User: The target is a DinB family protein from Bacillales.

Target sequence: MEKLEYEWVKQTRQILLDQCKELNEDDFTKEFEFGFQSIRDSLVHVAGCYHAWLGSFVLSETSSPLLTKEVLNTMQVDDIKRYFEQADRYVEKVFEQFTDKFDESIEKELAWRANSGLIRKTPRQLLVHSITHESHHKGQIVAMLRLLGHTPKNTDILGLSAKELTK

Starting nanobody, numbered sequentially along the chain: QVQLQESGGGLVQAGGSLRLSCAASGRTSGISIMAWFRQTPGKEREFVAAINLSSGYTLYADSVKGRLTISRGNAKNTVSLQMNVLKPDDTAVYYCAALDFGKYPPTLYWGQGTQVTVSS

Structure prediction before any mutation:
Amino acid sequence: MEKLEYEWVKQTRQILLDQCKELNEDDFTKEFEFGFQSIRDSLVHVAGCYHAWLGSFVLSETSSPLLTKEVLNTMQVDDIKRYFEQADRYVEKVFEQFTDKFDESIEKELAWRANSGLIRKTPRQLLVHSITHESHHKGQIVAMLRLLGHTPKNTDILGLSAKELTK
Amino acid sequence: QVQLQESGGGLVQAGGSLRLSCAASGRTSGISIMAWFRQTPGKEREFVAAINLSSGYTLYADSVKGRLTISRGNAKNTVSLQMNVLKPDDTAVYYCAALDFGKYPPTLYWGQGTQVTVSS
């Protein structure tokens, strides 16, 4: 996993976030029986995964990586974009600080989950997990958009133009 | 640094009203969401209401919906909580909170709290 490949992840996320910004409040917050309930909940959950595993576990830069449910439930798309931008800084720091240690295990308790026990993971595992976890939930959000009657925009990496791919 | 100052607490009879205010000062440019929480002794802090300062979107706990109203104040980075039809169960210390996305990591700041006491 290289920095360029993460840029593609960010570019496809931006397409999704821009579409979500056009939703009315009822659509943005409608709960479904799958995924993380709503489009808003799913987006916040995706960003929170980066904050928790990379920001707290790998980097030890925060002991409270997740915001309270109530604070998260007042977020609009622009707040979620900022939450992702901070998550992107964690990803950048992992590339900068852990390249030589990508396969070195980290073993500790989770700062955000009481009674987690000792967790043993590598920075490589957690980076790949965070990116693939985002892709998993993106698929669910796209399904929610279709169920709400919206045509989802193309958020596949292969849907990026040559200009977007060289950014 | 963000500093939050609550005001407007006090003693009121059941069925009465109070208006709480909270002003944020210091480095406030990154504040996007302000909220009220409350706490009774021996219990965890309980969410009351929140407002997104740029959009005006509001969220309320079920226990206060219809009786309490959060709004943006006239001054920048000020919010208020209008509290109507107060019950003894509303007695608590009310805390203002502000989420600052201008900090890395995002930081939730807390005020000192203001006491609200509702008598029978």

All structures here are modeled, so read every effect on binding as a prediction, not a measurement.

What does N52H do in the binder's CDR2?

Model: The calculation disfavors it, so the starting design remains the reference. N52 hydrogen-bonds to the target's D79 and to the backbone of its T74. With histidine the binder has no reliable placement, and the larger ring may fit this polar spot poorly.

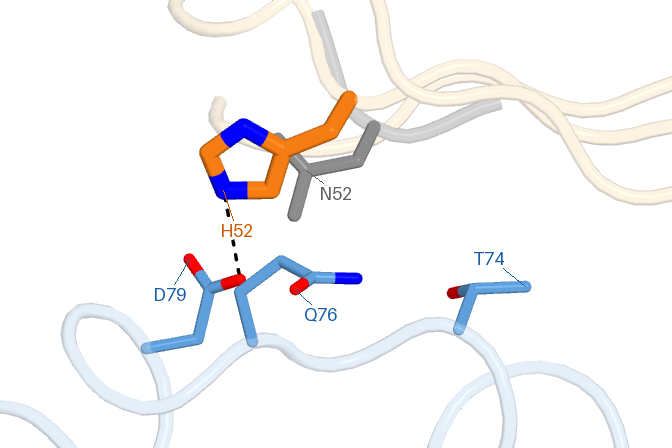
N52H, with the old side chain in gray, the new one in orange and target residues T74, Q76 and D79 in blue. Throughout, dashed lines are the polar contacts of just the one model drawn; a bond that most other predictions lack is treated as absent in the text.

User: What about P106R, in CDR3?

Model: This mutant is disfavored too. P106 rests against target H51 and Q86, while the arginine version yields no dependable complex. Proline is compact and restrains the backbone, so a long, charged replacement could disturb both the fit and the loop's shape.

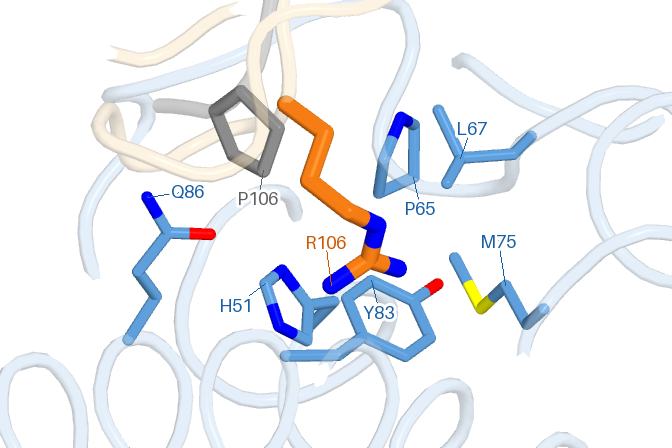
P106R overlaid on the earlier pose, near target H51, Y83 and Q86.

User: How does Y57E fare in CDR2?

Model: It is disfavored. Y57 lies against target E25 and T74 and hydrogen-bonds to E25. The mutant's position is uncertain, but glutamate removes the ring and would plausibly bring a negative charge up to that acidic partner.

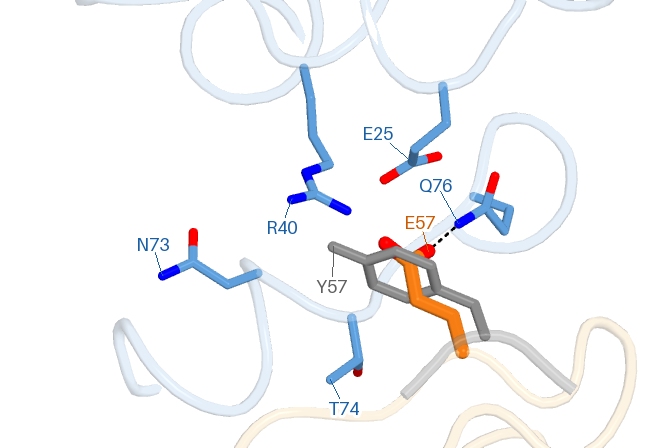
Y57E with target E25, R40 and T74.

User: And Y57N, a neutral side chain there?

Model: The calculation disfavors that as well, and no trustworthy pose emerges. Charge repulsion therefore cannot explain both results. Asparagine can form hydrogen bonds, but probably lacks the reach and broad surface that tyrosine offers target E25 and T74.

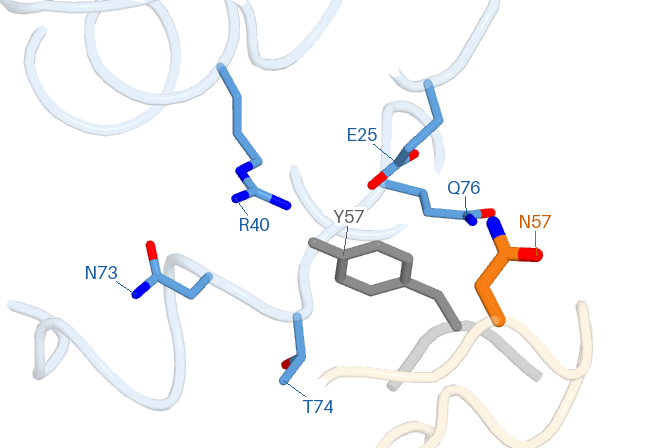
Y57N with target E25, T74 and Q76.

User: What happens with I31L, in CDR1?

Model: The prediction is essentially unchanged, and the reference keeps I31. Neither isoleucine nor leucine touches the target consistently, which fits a neutral result for such similar side chains.

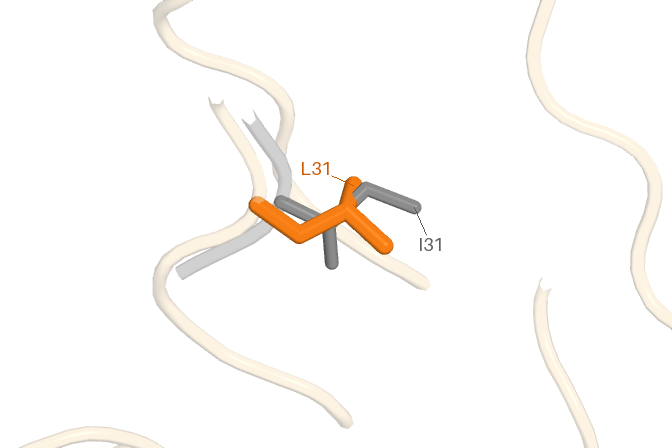
I31L, with no target residue near enough to draw.

User: What does K103E do in CDR3?

Model: It is strongly favored by the calculation and becomes the reference. K103 hydrogen-bonds through its backbone to target Q86, whereas E103 has no lasting contact. The binder shifts: its I33 picks up target Q76 and D79, and its F37 replaces its F47 against target E70. Binder N52 loses its hydrogen bonds to target T74 and D79.

These contacts don't explain so large a gain. The charge reversal may act indirectly, through loop shape or longer-range electrostatics.

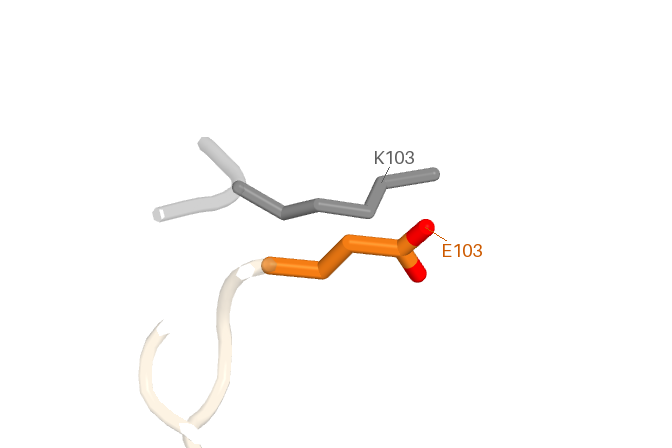
K103E, with no target residue within drawing range.

User: With E103 in place, what about F101L in the same loop?

Model: The calculation favors it, making K103E/F101L the reference. Both side chains lean on target D79 and R82, but L101 also restores a backbone hydrogen bond to target Q86 that the starting design has. The pose moves again. Binder I33 and F37 meet target V71, and binder F47 returns to target E70. Meanwhile I33 leaves target Q76 and D79, and binder S32 loses a hydrogen bond to D79. A smaller hydrophobic side chain may let the loop's backbone settle more comfortably.

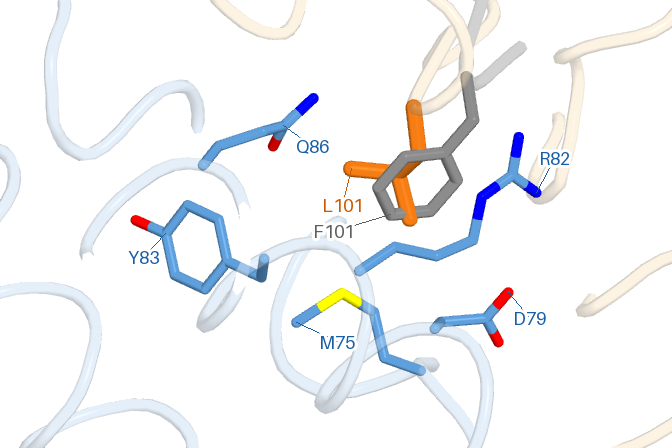
F101L with target D79, R82 and Q86.

User: How does Y57R compare with this reference?

Model: It is strongly disfavored. In place of tyrosine's packing against target E25 and T74, arginine forms a salt bridge with E25, hydrogen-bonds to the backbone of target N73 and touches target Q76. It also approaches the target's positively charged R40. Elsewhere, binder L59 gains target T74 and binder F37 loses target V71.

Repulsion may offset the salt bridge, but all three replacements remove the aromatic ring, which is the simplest shared explanation.

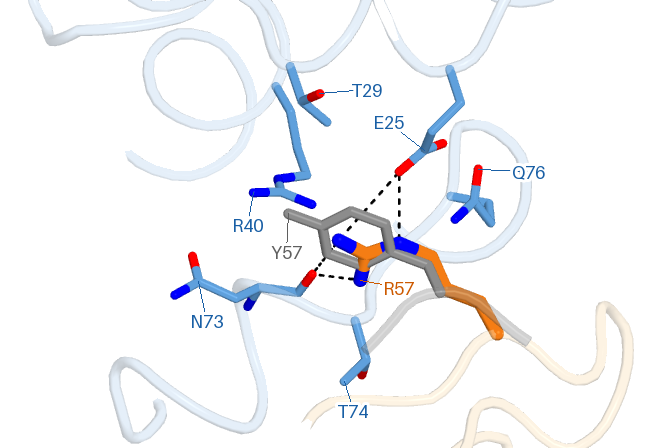
Y57R with target E25, R40, N73 and Q76.

User: What does N52H do on the K103E/F101L background?

Model: Here it is neither favored nor disfavored, so N52 stays. In this reference, asparagine again hydrogen-bonds to target D79 and the T74 backbone. Histidine keeps the D79 bond and trades the other for contact with target Q76, while binder S32 gains a bond to D79. The same edit is disfavored in the starting design, so its effect depends on the rest of the binder.

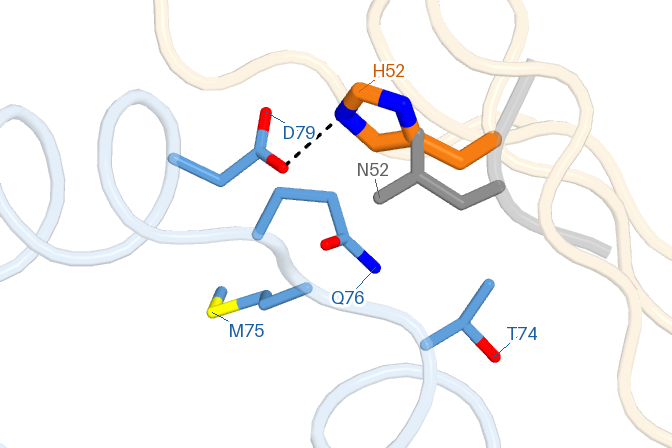
N52H with target T74, M75, Q76 and D79.

User: And S54G, nearby in CDR2?

Model: The calculation is about indifferent, and the edit is not carried forward. Neither residue holds a persistent contact with the target, so removing the serine side chain appears to cost little.

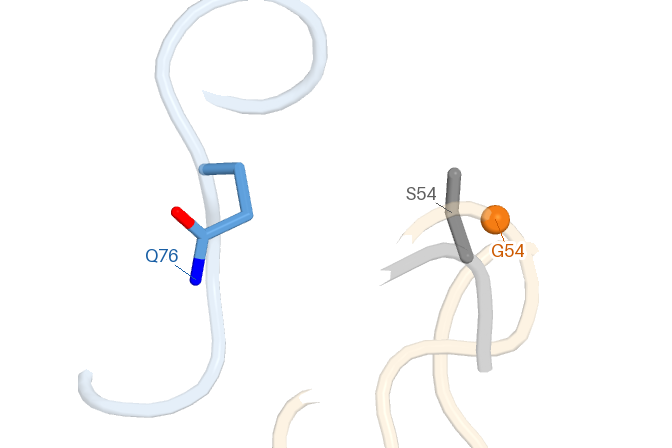
S54G beside target Q76.

User: What is the effect of L108F, in CDR3?

Model: This mutant is heavily disfavored. L108 sits against target V71, a small hydrophobic side chain that suits leucine. With phenylalanine the binder cannot be placed reliably, perhaps because the rigid ring needs more room than this contact allows.

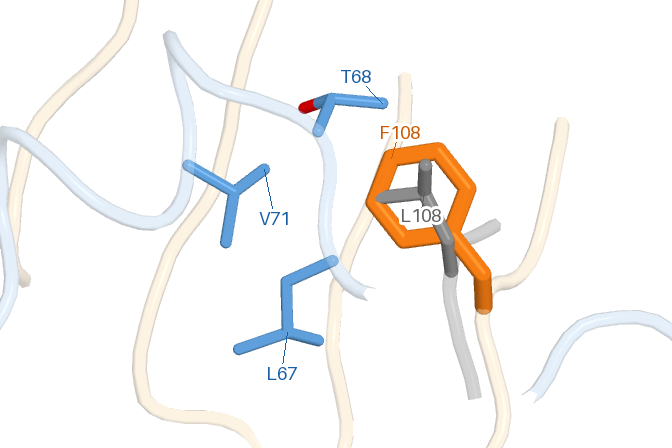
L108F with target L67, T68 and V71.

User: How about N52I?

Model: The calculation strongly disfavors it and finds no convincing arrangement for the complex. Isoleucine's side chain cannot replace asparagine's hydrogen bonds to target T74 and D79. A branched, nonpolar group probably leaves the D79 carboxylate short of a partner.

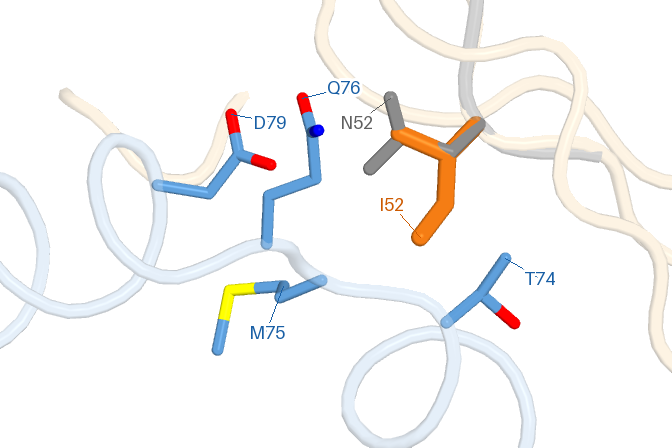
N52I overlaid on the earlier pose, near target T74, Q76 and D79.

User: What does L101R do?

Model: It is disfavored by a wide margin. L101 contacts target D79 and R82 and bonds through its backbone to target Q86. Arginine, in a different pose, makes a salt bridge with D79 but lies against the like-charged R82, and the Q86 bond is gone. With an acid and a base so close together on the target, it may be hard to pair with one while avoiding the other.

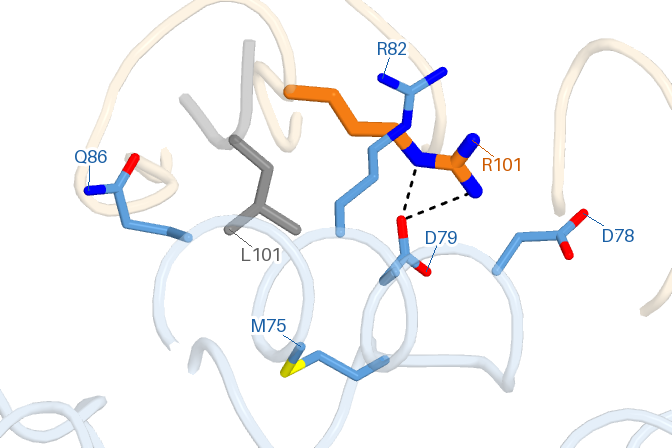
L101R with target D79, R82 and Q86.

User: How about N52S?

Model: This edit is favored, and the reference becomes K103E/F101L/N52S. Serine keeps the hydrogen bond to target D79 and gives up the one to the T74 backbone. Around it, binder S32 gains a hydrogen bond to target R82, binder Y57 reaches target Q76, and binder L101 meets target Y83. The binder's L99, Y104 and P106 lose contact with target V71, Q86 and Y83, respectively.

Set beside histidine and isoleucine, this suggests that position 52 does best with a small hydrogen-bond donor, which may give its neighbors room to adjust.

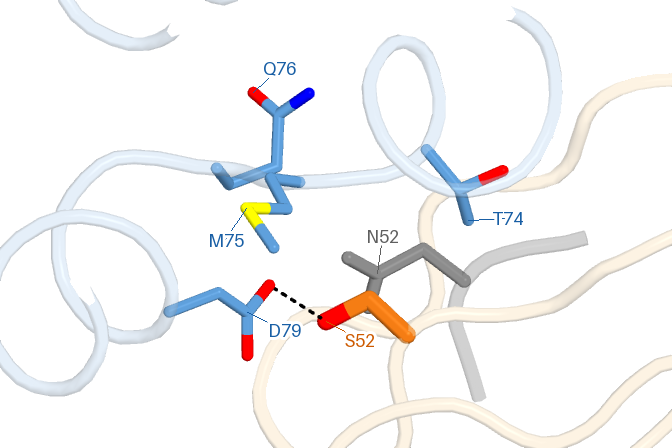
N52S with target T74, Q76 and D79.

User: With S52 present, how does L101R fare?

Model: Once more the calculation strongly disfavors it. Leucine now nestles among target M75, D79, R82 and Y83 and keeps its backbone bond to Q86, while the arginine mutant has no well-defined pose. A loss on both backgrounds suggests that this partly hydrophobic patch is a poor home for a long, positive side chain.

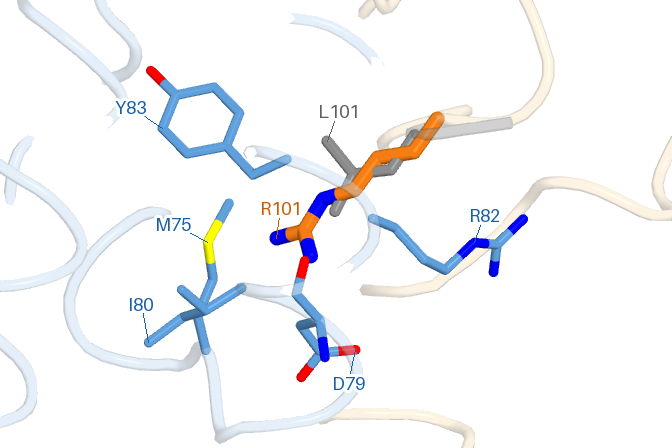
L101R overlaid on the earlier pose, near target M75, D79, R82 and Y83.

User: What about L99R, also in CDR3?

Model: It is sharply disfavored. L99 makes a hydrophobic contact with target L67. With arginine the binder sits differently, and the new side chain hydrogen-bonds to target T74 and forms a salt bridge with target D79, close to the positive R82. Those polar contacts apparently fail to repay the lost packing and the nearby repulsion.

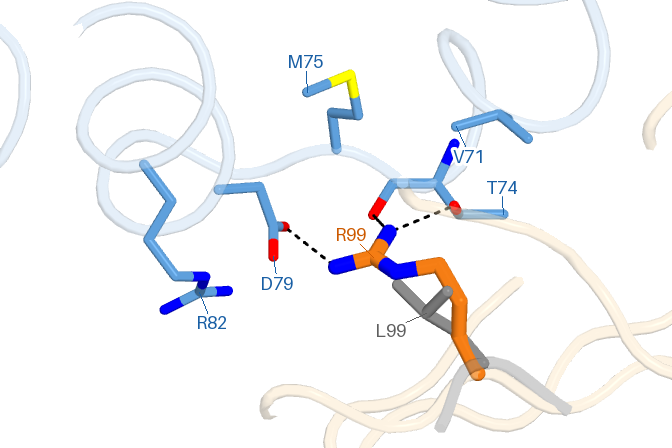
L99R, with the old binder overlaid on the new pose, near target T74, D79 and R82.

User: What happens with L101V?

Model: The calculation strongly disfavors this mutant, and its binding mode is unresolved. Valine is hydrophobic but shorter, and it branches next to the backbone, so it probably cannot span target M75, D79, R82 and Y83 as leucine does. Shape seems to matter here along with hydrophobicity.

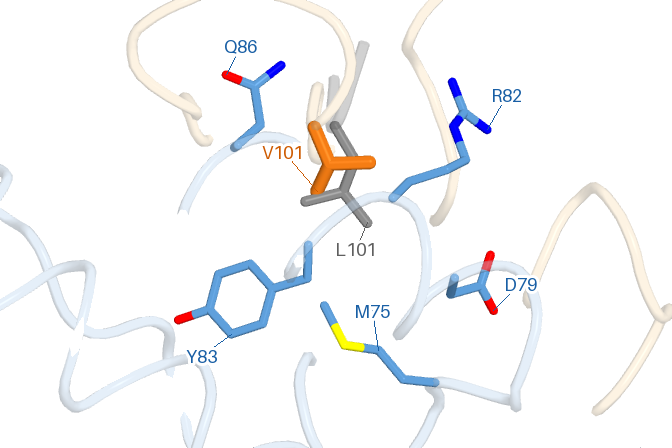
L101V with target M75, D79, R82 and Y83.

User: And I33W, in CDR1?

Model: It is strongly disfavored, leaving the reference as it is. I33 fits against target T74 and M75, whereas tryptophan gives no credible placement. Its much larger ring system may crowd a stretch of the target that CDR2 also contacts.

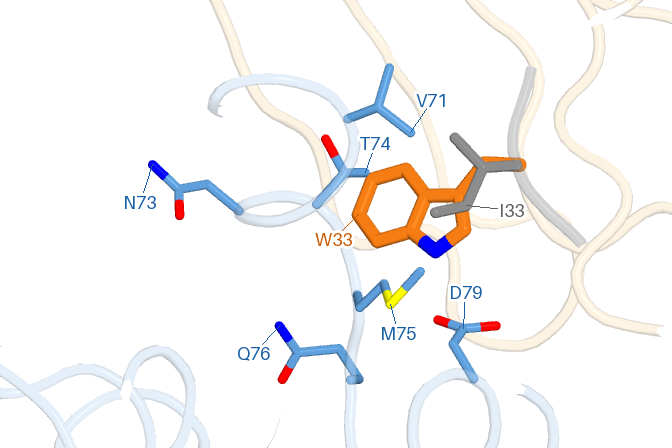
I33W overlaid on the earlier pose, near target T74, M75 and D79.

User: Which design comes out best, and what does this target want from a binder?

Model: The best is N52S/F101L/K103E, which the calculation strongly favors over the start and models with a confident interface.

Its sequence is: QVQLQESGGGLVQAGGSLRLSCAASGRTSGISIMAWFRQTPGKEREFVAAISLSSGYTLYADSVKGRLTISRGNAKNTVSLQMNVLKPDDTAVYYCAALDLGEYPPTLYWGQGTQVTVSS

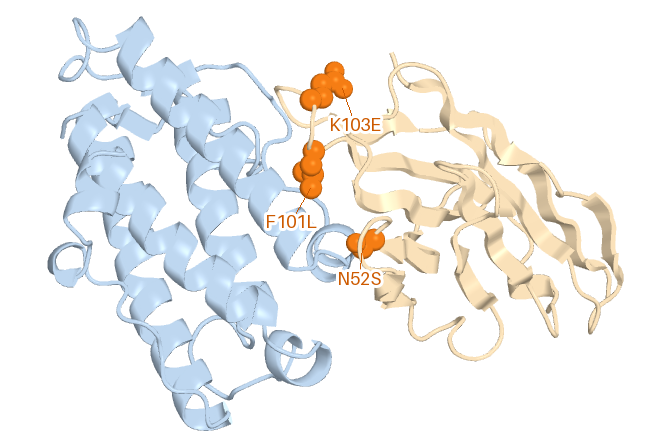
The whole final complex, with the target in pale blue, the binder in pale orange and the side chains that differ from the start as orange spheres.

In CDR3, the predictions favor uncharged side chains of well-matched size at the packing positions. Leucine is preferred to phenylalanine, valine or arginine at 101, where it meets target M75, D79, R82 and Y83. They also favor keeping leucine at 99 against target L67, leucine at 108, and proline at 106 against target H51 and Q86. Glutamate is preferred to lysine at 103, though it has no steady partner.

In CDR1 and CDR2, they favor isoleucine over tryptophan at 33 against target T74 and M75, a small donor at 52 for target D79, and tyrosine at 57 across target E25, T74 and Q76.

Other modeled contacts are untested by edits. Binder Y104 hydrogen-bonds to target E61 and lies along R89, Y90 and K93. Binder F47 and L59 cover target E70, and binder G30 and S32 hydrogen-bond to target R82.

The predictions argue against large rings at 33 and 108, a nonpolar branch at 52, and losing the ring at 57. They also disfavor arginine at 57, 99 or 101 as a partner for target E25 or D79. Each of those acids has a target arginine nearby, and every mutant modeled with such a salt bridge is predicted to bind much less well.